# Interface edits in a minibinder against a DUF669 domain-containing protein

The binder covers a surface of mixed chemistry on a DUF669 domain-containing protein from a Planctomycetota bacterium. It comprises a helix bearing two arginines, strands rich in charged and polar side chains, and a loop where proline and phenylalanine form a hydrophobic patch.

Target sequence: MQIDFSEVPEVEDLCSVPAGEYTCTVSEVRESISPAGHARWGLRWEVVEGEWSGRTACWDSLHFSERGLARARFVLRVLGFAADGKLDLEGVSLLGKRARVTVTPEEREDPMTGVKRRQNRVPFTGYAPAPPGGRQG

Starting minibinder, 67 residues: SKLREALKRVLKKHGLTSLLRVFEEYMPYFEGLNKEQIADLIYFIGVSYIEDEELAEEIADEVVEEL

Co-folded model of the target and the binder:
């Protein structure tokens, strides 16, 4: 049986910026469907201003499973979507949306291999609305 | 605590006792949460380490069933 590593991110050094809070834009969205049929969105948060501008702050995931919906709703609301009731995901585009993103480094251990890596992560509520974009004010 | 013991049992059941260290770092964030919020936070922590999101959801549900 072959193993598909195409969705396994490179892990050598994923901490491209120090811990902190950054104004970021979603520079890439990777959409997939879980085996149970739930939408899953991988988000690349790219820093848009300051010393670390242009760097990937972190990747984060939204999971539209039953247990993932509370956080997904929180993030969508931060990004300006009215996620108070029914929301058609086909009408939602996150590419280019901005937020204040808190990143914290975390040592991770692969439960299958025991290998330890260090990477940035967004805490459960580590998002806030971004200030008005691009114009520095 | 009941939560810590439930986490130990459920993670051991699934061969993931190495993740207990990760959940220990989050223990203060569980204070004051109801069972559904606890399950949502367990899922959030778990799904970033466990690529199988169905397993991460199962773990969260099993832990709160023991509370």
């Amino acid at each position: 049986m072959q193993i598909d590593f195409s969705e396994v991110p490179e892990v050598e050094d994923l901490c491209s910026v120090p811990a902190g809070e950054y104004t970021c834009t979603v520079s890439e969205v990777r959409e997939s469907i879980s085996p149970a049929g739930h939408a899953r969105w991988g988000l690349r948060w790219e820093v848009v201003e300051g010393e670390w501008s242009g760097r990937t702050a972190c990747w984060d995931s939204l999971h539209f499973s039953e247990r993932g919906l509370a956080r997904a709703r929180f993030v969508l609301r931060v990004l300006g979507f009215a996620a108070d009731g029914k929301l058609d995901l086909e009408g939602v585009s996150l590419l280019g949306k901005r937020a204040r993103v808190t990143v914290t480094p975390e040592e991770r251990e692969d439960p299958m291999t025991g290998v330890k890596r260090r990477q940035n992560r967004v805490p459960f509520t580590g998002y806030a609305p971004a200030p008005p974009g691009g114009r520095q004010g | 605590s009941k939560l810590r013991e439930a986490l130990k049992r459920v993670l051991k059941k699934h061969g993931l006792t190495s993740l207990l260290r990760v959940f220990e770092e989050y223990m203060p964030y569980f204070e004051g949460l109801n069972k559904e919020q606890i399950a949502d936070l367990i899922y959030f922590i778990g799904v970033s380490y466990i690529e199988d999101e169905e397993l991460a959801e199962e773990i969260a549900d099993e832990v709160v069933e023991e509370l």

Helix 3 of the binder supplies most of the starting interface. Its Y43 and V47 lie against target H63, and its L41 and F44 against target F124. Binder E36 and D40, with D61 from helix 4, form salt bridges to target R67.

All structures and binding effects are computed rather than measured, and may be mistaken. Each variant is made by editing the running best, initially the starting design.

## 1. Y43E

The Y43E variant is predicted to be far less able to bind the target. Binder Y43 rests against target H63, R67 and G68 and hydrogen-bonds to target S65. With glutamate, the binder cannot be placed reliably. Although an acid might seem suited to a nearby arginine, it probably cannot replace the ring's broad packing surface.

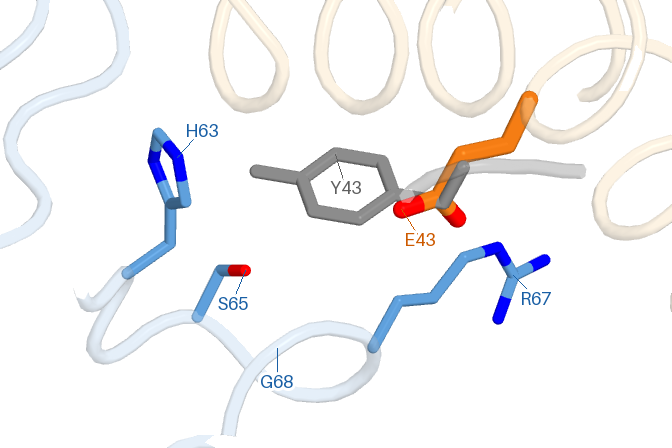
Y43E beside target H63, S65, R67 and G68, with the old side chain gray, the new one orange and target residues blue. Dashes in these pictures mark polar contacts in a single prediction; the discussion ignores those that don't recur across predictions.

## 2. E57R

Introducing E57R gives a large decline in predicted binding. Binder E57, on helix 4, lies against target R67 and hydrogen-bonds to its backbone, but also sits near the like-charged target E66. Reversing the charge leaves no dependable bound model. Any relief near E66 is plausibly outweighed by losing a hydrogen-bond acceptor and bringing a positive charge up to R67.

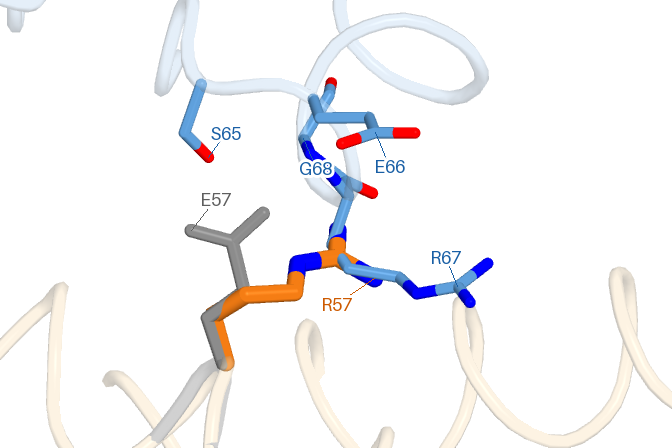
E57R laid onto the earlier design's pose, with target S65, E66, R67 and G68.

## 3. D40G

Versus the running best, D40G is predicted to bind far worse. Glycine removes the side chain that forms a salt bridge with target R67, and the binder's position becomes uncertain. It also favors helices poorly, so a less stable helix 3 may contribute.

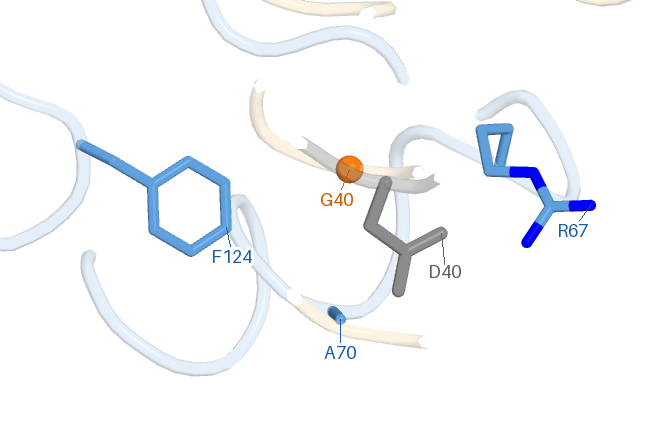
D40G with target R67, A70 and F124.

## 4. D40W

If D40W is applied to the binder, computed binding drops sharply. The same salt bridge is given up, this time for a bulky aromatic group, and again no reliable complex emerges. That both the smallest and the largest residue fare badly suggests a need for a compact polar partner for target R67.

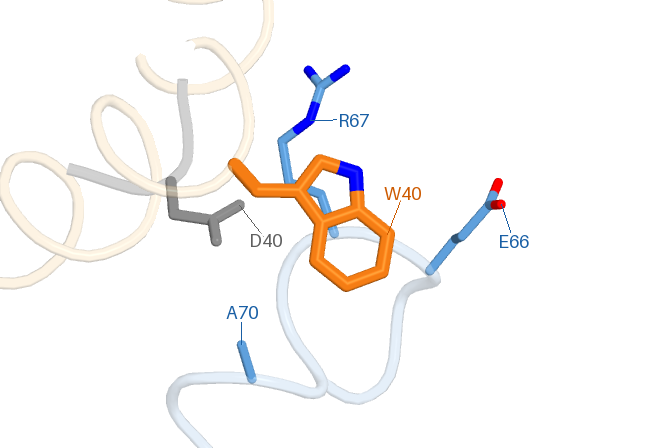
D40W with target E66, R67 and A70.

## 5. F44S

F44S is expected to weaken binding. Binder F44 fits against target R71, R121, P123 and F124, and its backbone hydrogen-bonds to R121. The serine variant has no well-defined binding position, probably because a small hydroxyl side chain cannot cover this hydrophobic patch. The starting design remains the running best.

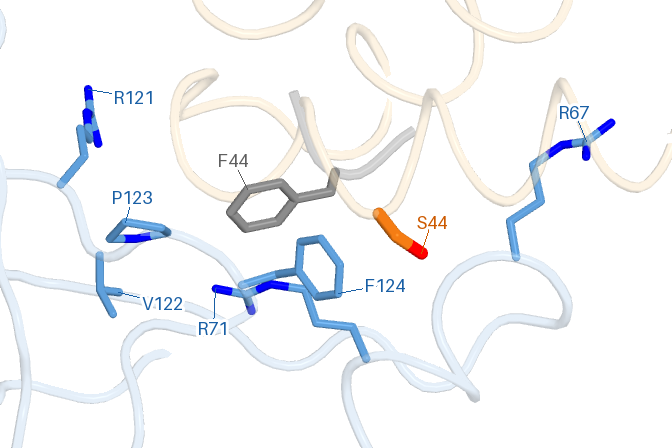
F44S with target R71, R121, P123 and F124.

## 6. Y43F

Introducing Y43F raises the binder's predicted affinity. The ring keeps its contacts with target H63, R67 and G68 but gives up the hydrogen bond to target S65. Elsewhere, binder E25 is no longer close to the like-charged target E106.

The ring thus appears to be the useful part of tyrosine here, and the hydroxyl may cost more to strip of water than its hydrogen bond repays. Y43F is carried forward.

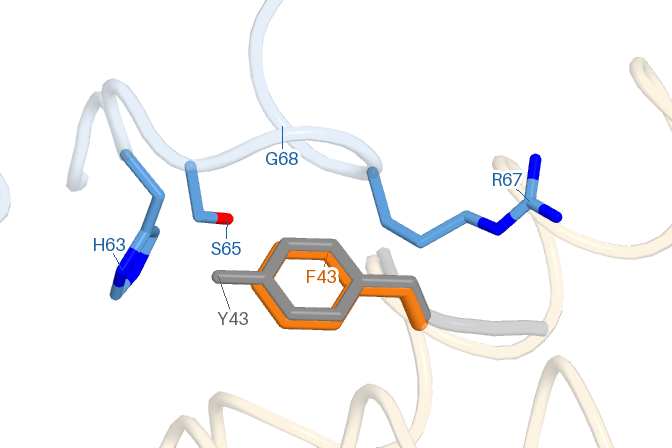
Y43F with target H63, S65, R67 and G68.

## 7. Y29E+D40N+F44Y

The Y29E+D40N+F44Y variant is modelled as less able to bind the target. On binder helix 2, position 29 goes from no consistent contact to a salt bridge with target R121, which binder Y26 now also engages. Binder N40 holds target R67 by a hydrogen bond in place of the salt bridge.

Binder Y44 stays against target R71 and F124 and adds hydrogen bonds to R71 and the target V122 backbone, but loses contact with target R121 and P123. The added polar contacts bring no net benefit, though this variant alone cannot show which edit is responsible.

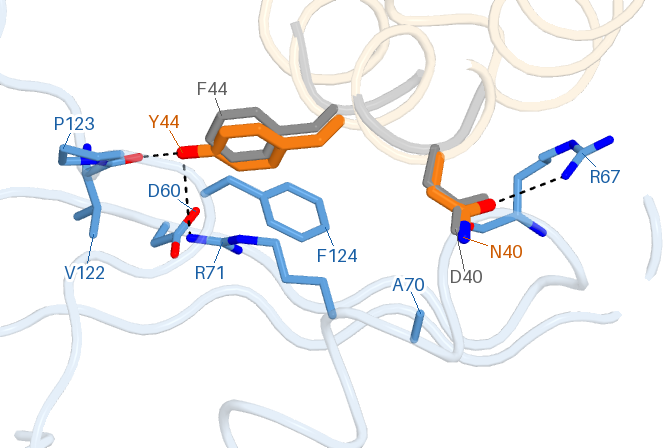
F44Y and D40N with target R67, R71, V122, P123 and F124.

## 8. F44Y

F44Y on its own brings a decline in predicted binding. Tyrosine retains the packing against target R71, R121, P123 and F124, and adds hydrogen bonds to target R121 and the V122 backbone. The contacts alone do not explain the decline. One possibility is that a polar hydroxyl is costly to bury here.

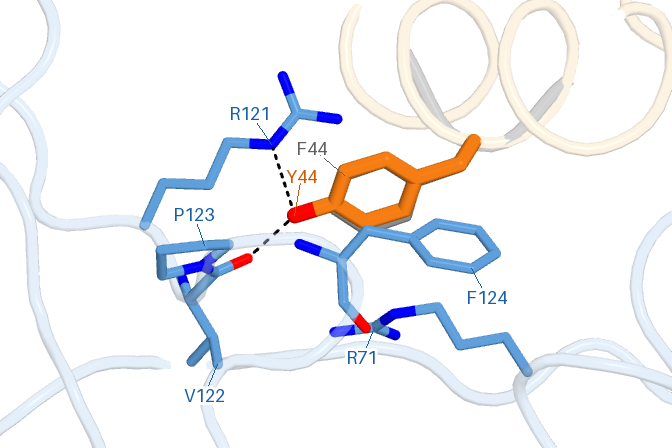
F44Y with target R71, R121, V122, P123 and F124.

## 9. F44Q+E54K+E57N

Compared with the running best, F44Q+E54K+E57N is computed to bind far worse. Before the edits, binder F44 covers the hydrophobic patch, E54 touches target A36, and E57 hydrogen-bonds to target S65 and the backbone of target E66 and R67. Afterwards there is no trustworthy bound arrangement. Losing the ring may matter, as with F44S, but so may removing negative charge from helix 4.

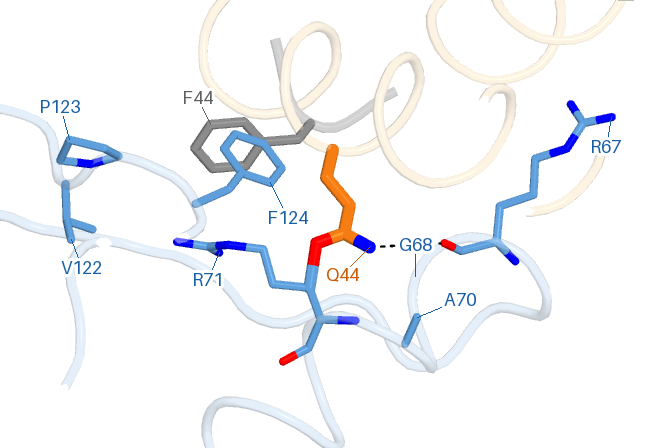
F44Q with target R67, R71, P123 and F124.

## 10. Y26N+S48Q+Y49R

When Y26N+S48Q+Y49R is applied, predicted binding goes up. Binder S48 hydrogen-bonds to target R108 and R121, whereas the longer Q48 reaches target D60 and S61, including the S61 backbone. Binder R49 replaces tyrosine's hydrogen bond to target E106 with a salt bridge, and lies against target R108 and R121 despite the like charge. Binder position 26 goes from grazing target E106 and R121 to no regular contact.

Nearby, binder Y29 gains contact with target P123, binder E53 shifts from target H63 to H38, and binder F44 leaves target R121. The new polar pairings plausibly drive the gain, but no edit is tested alone. All three are carried forward.

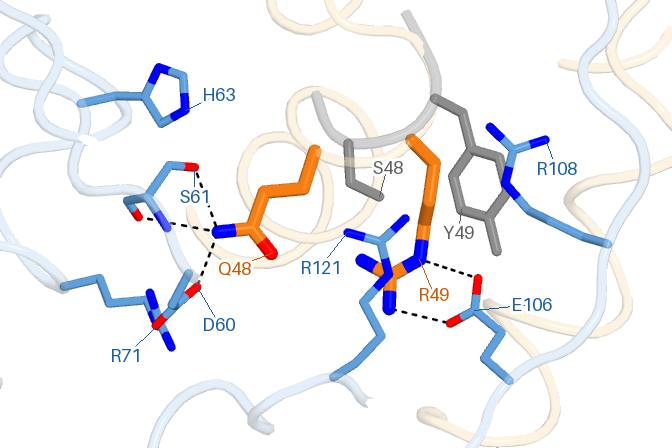
Y49R and S48Q with target D60, S61, E106, R108 and R121.

## 11. D40N

D40N is expected to leave binding about as it is. The salt bridge to target R67 becomes a hydrogen bond. Set against glycine and tryptophan in the starting design, this suggests that a short polar side chain matters more than its charge, perhaps because binder E36 and D61 still pair with that arginine. The running best keeps D40.

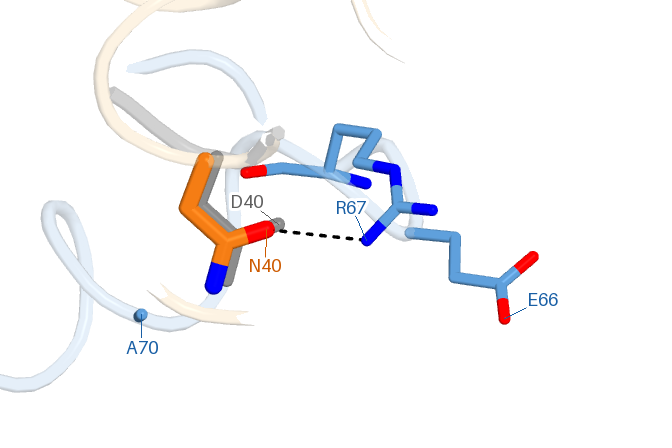
D40N with target E66, R67 and A70.

## 12. A39L

Introducing A39L lowers the computed affinity. Both side chains touch target R67 from helix 3, but with leucine, binder E36 loses its salt bridge to that arginine. Binder E53 also moves from target H38 back to H63. The extra bulk may disturb the acidic cluster around target R67.

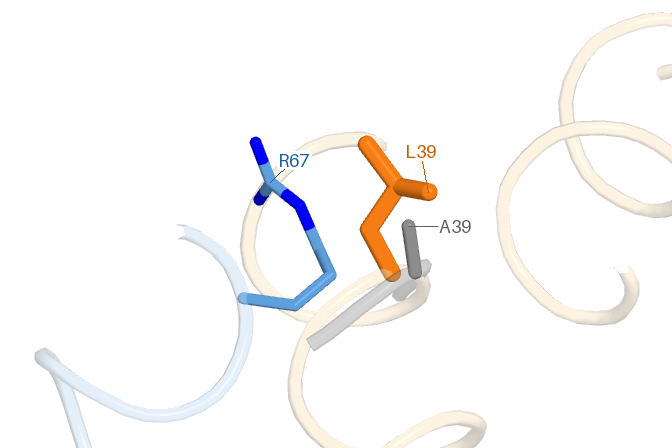
A39L with target R67.

## 13. V47L

The V47L variant is predicted to be less able to bind. Leucine, like valine, rests on target H63, but the adjacent binder Q48 loses a hydrogen bond to target S61. The longer side chain may push its neighbor out of alignment.

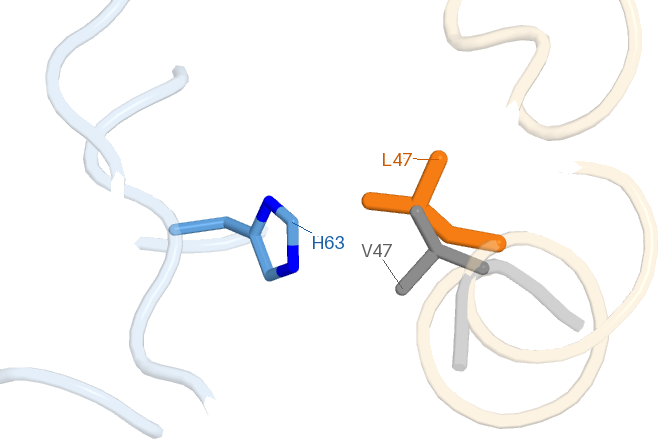
V47L with target H63.

## 14. L41V

Introducing L41V yields an improvement in modelled binding. Both residues contact target F124 from helix 3, and no other contact changes, so the cause is not evident. The shorter, branched valine may fit more closely against the ring. L41V joins the running best.

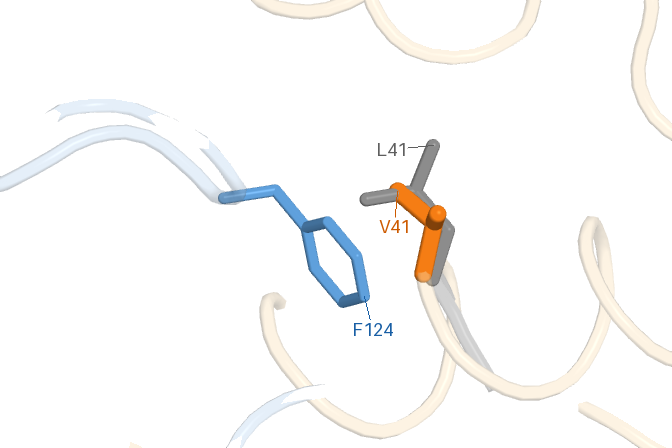
L41V with target F124.

## 15. V41A

Versus the running best, V41A is predicted to bind worse. Alanine still touches target F124 but presumably buries less hydrophobic surface. With leucine also behind valine, the position seems to prefer an intermediate size.

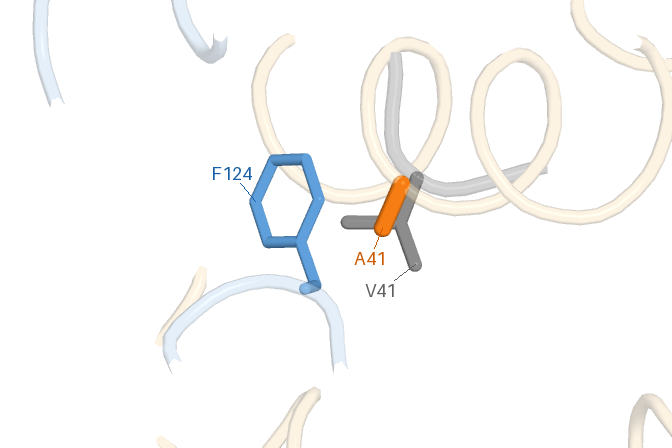
V41A with target F124.

## 16. Y29E

If Y29E is applied, expected binding stays roughly flat. Binder Y29 lies against target P123 and F124, while glutamate only brushes these and target T125. The salt bridge to target R121 seen in variant 7 does not appear. This ring's packing seems to contribute little, and the edit is not adopted.

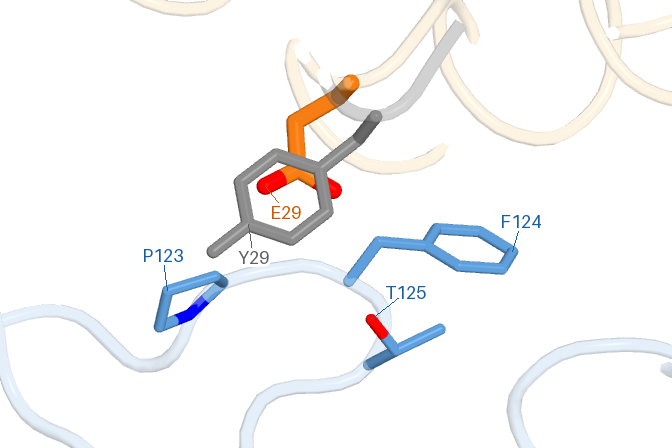
Y29E with target P123, F124 and T125.

## 17. Y29E+D40N+E51G

Y29E+D40N+E51G is expected to weaken binding. Binder E29 again skims target P123 and F124, N40 hydrogen-bonds to target R67, and binder E53 gains a hydrogen bond to target H63. Position 51, in a binder loop, has no persistent target contact before or after.

Because the first two edits are each about neutral, E51G is a plausible cause, perhaps by loosening the link between helices 3 and 4. A joint effect of the edits is also possible.

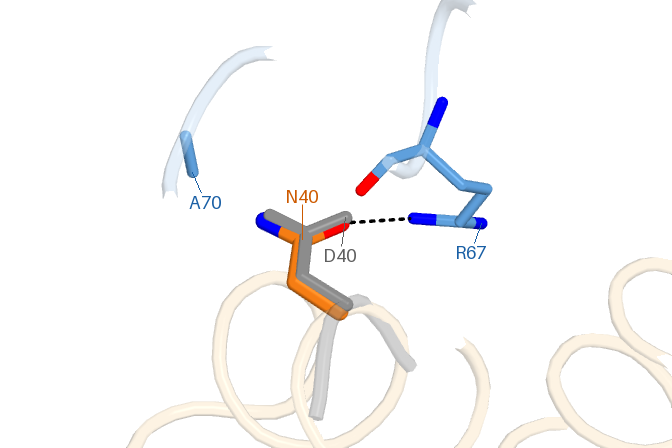
D40N with target R67 and A70.

## Final design and target preferences

The overall best is variant 14, which carries Y26N+L41V+Y43F+S48Q+Y49R. It is predicted to bind far better than the starting design, with a confidently modelled interface.

Final sequence: SKLREALKRVLKKHGLTSLLRVFEENMPYFEGLNKEQIADVIFFIGVQRIEDEELAEEIADEVVEEL

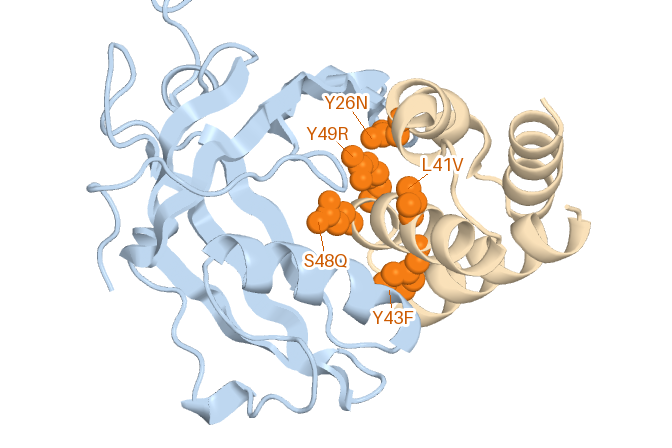
The final complex, with the target pale blue, the binder pale orange and side chains that differ from the start as orange spheres.

The predictions favor a closely sized hydrophobic face on binder helix 3. Phenylalanine at 43 covers target H63, R67 and G68, and phenylalanine at 44 covers target R71, P123 and F124. Smaller residues suit the surrounding binder positions: valine at 41 and 47, and alanine at 39.

Around this face, they favor acids at binder 36, 57 and 61 near target R67, with aspartate or asparagine at 40. Binder Q48, facing target D60 and S61, and R49, facing target E106, are favored as a set with N26.

The changes they disfavor are added hydroxyls or polar replacements at the two central rings, extra bulk at binder 39 or 47, glycine or tryptophan at 40, and arginine at 57. On this surface, an additional hydrogen bond does not by itself mean better predicted binding.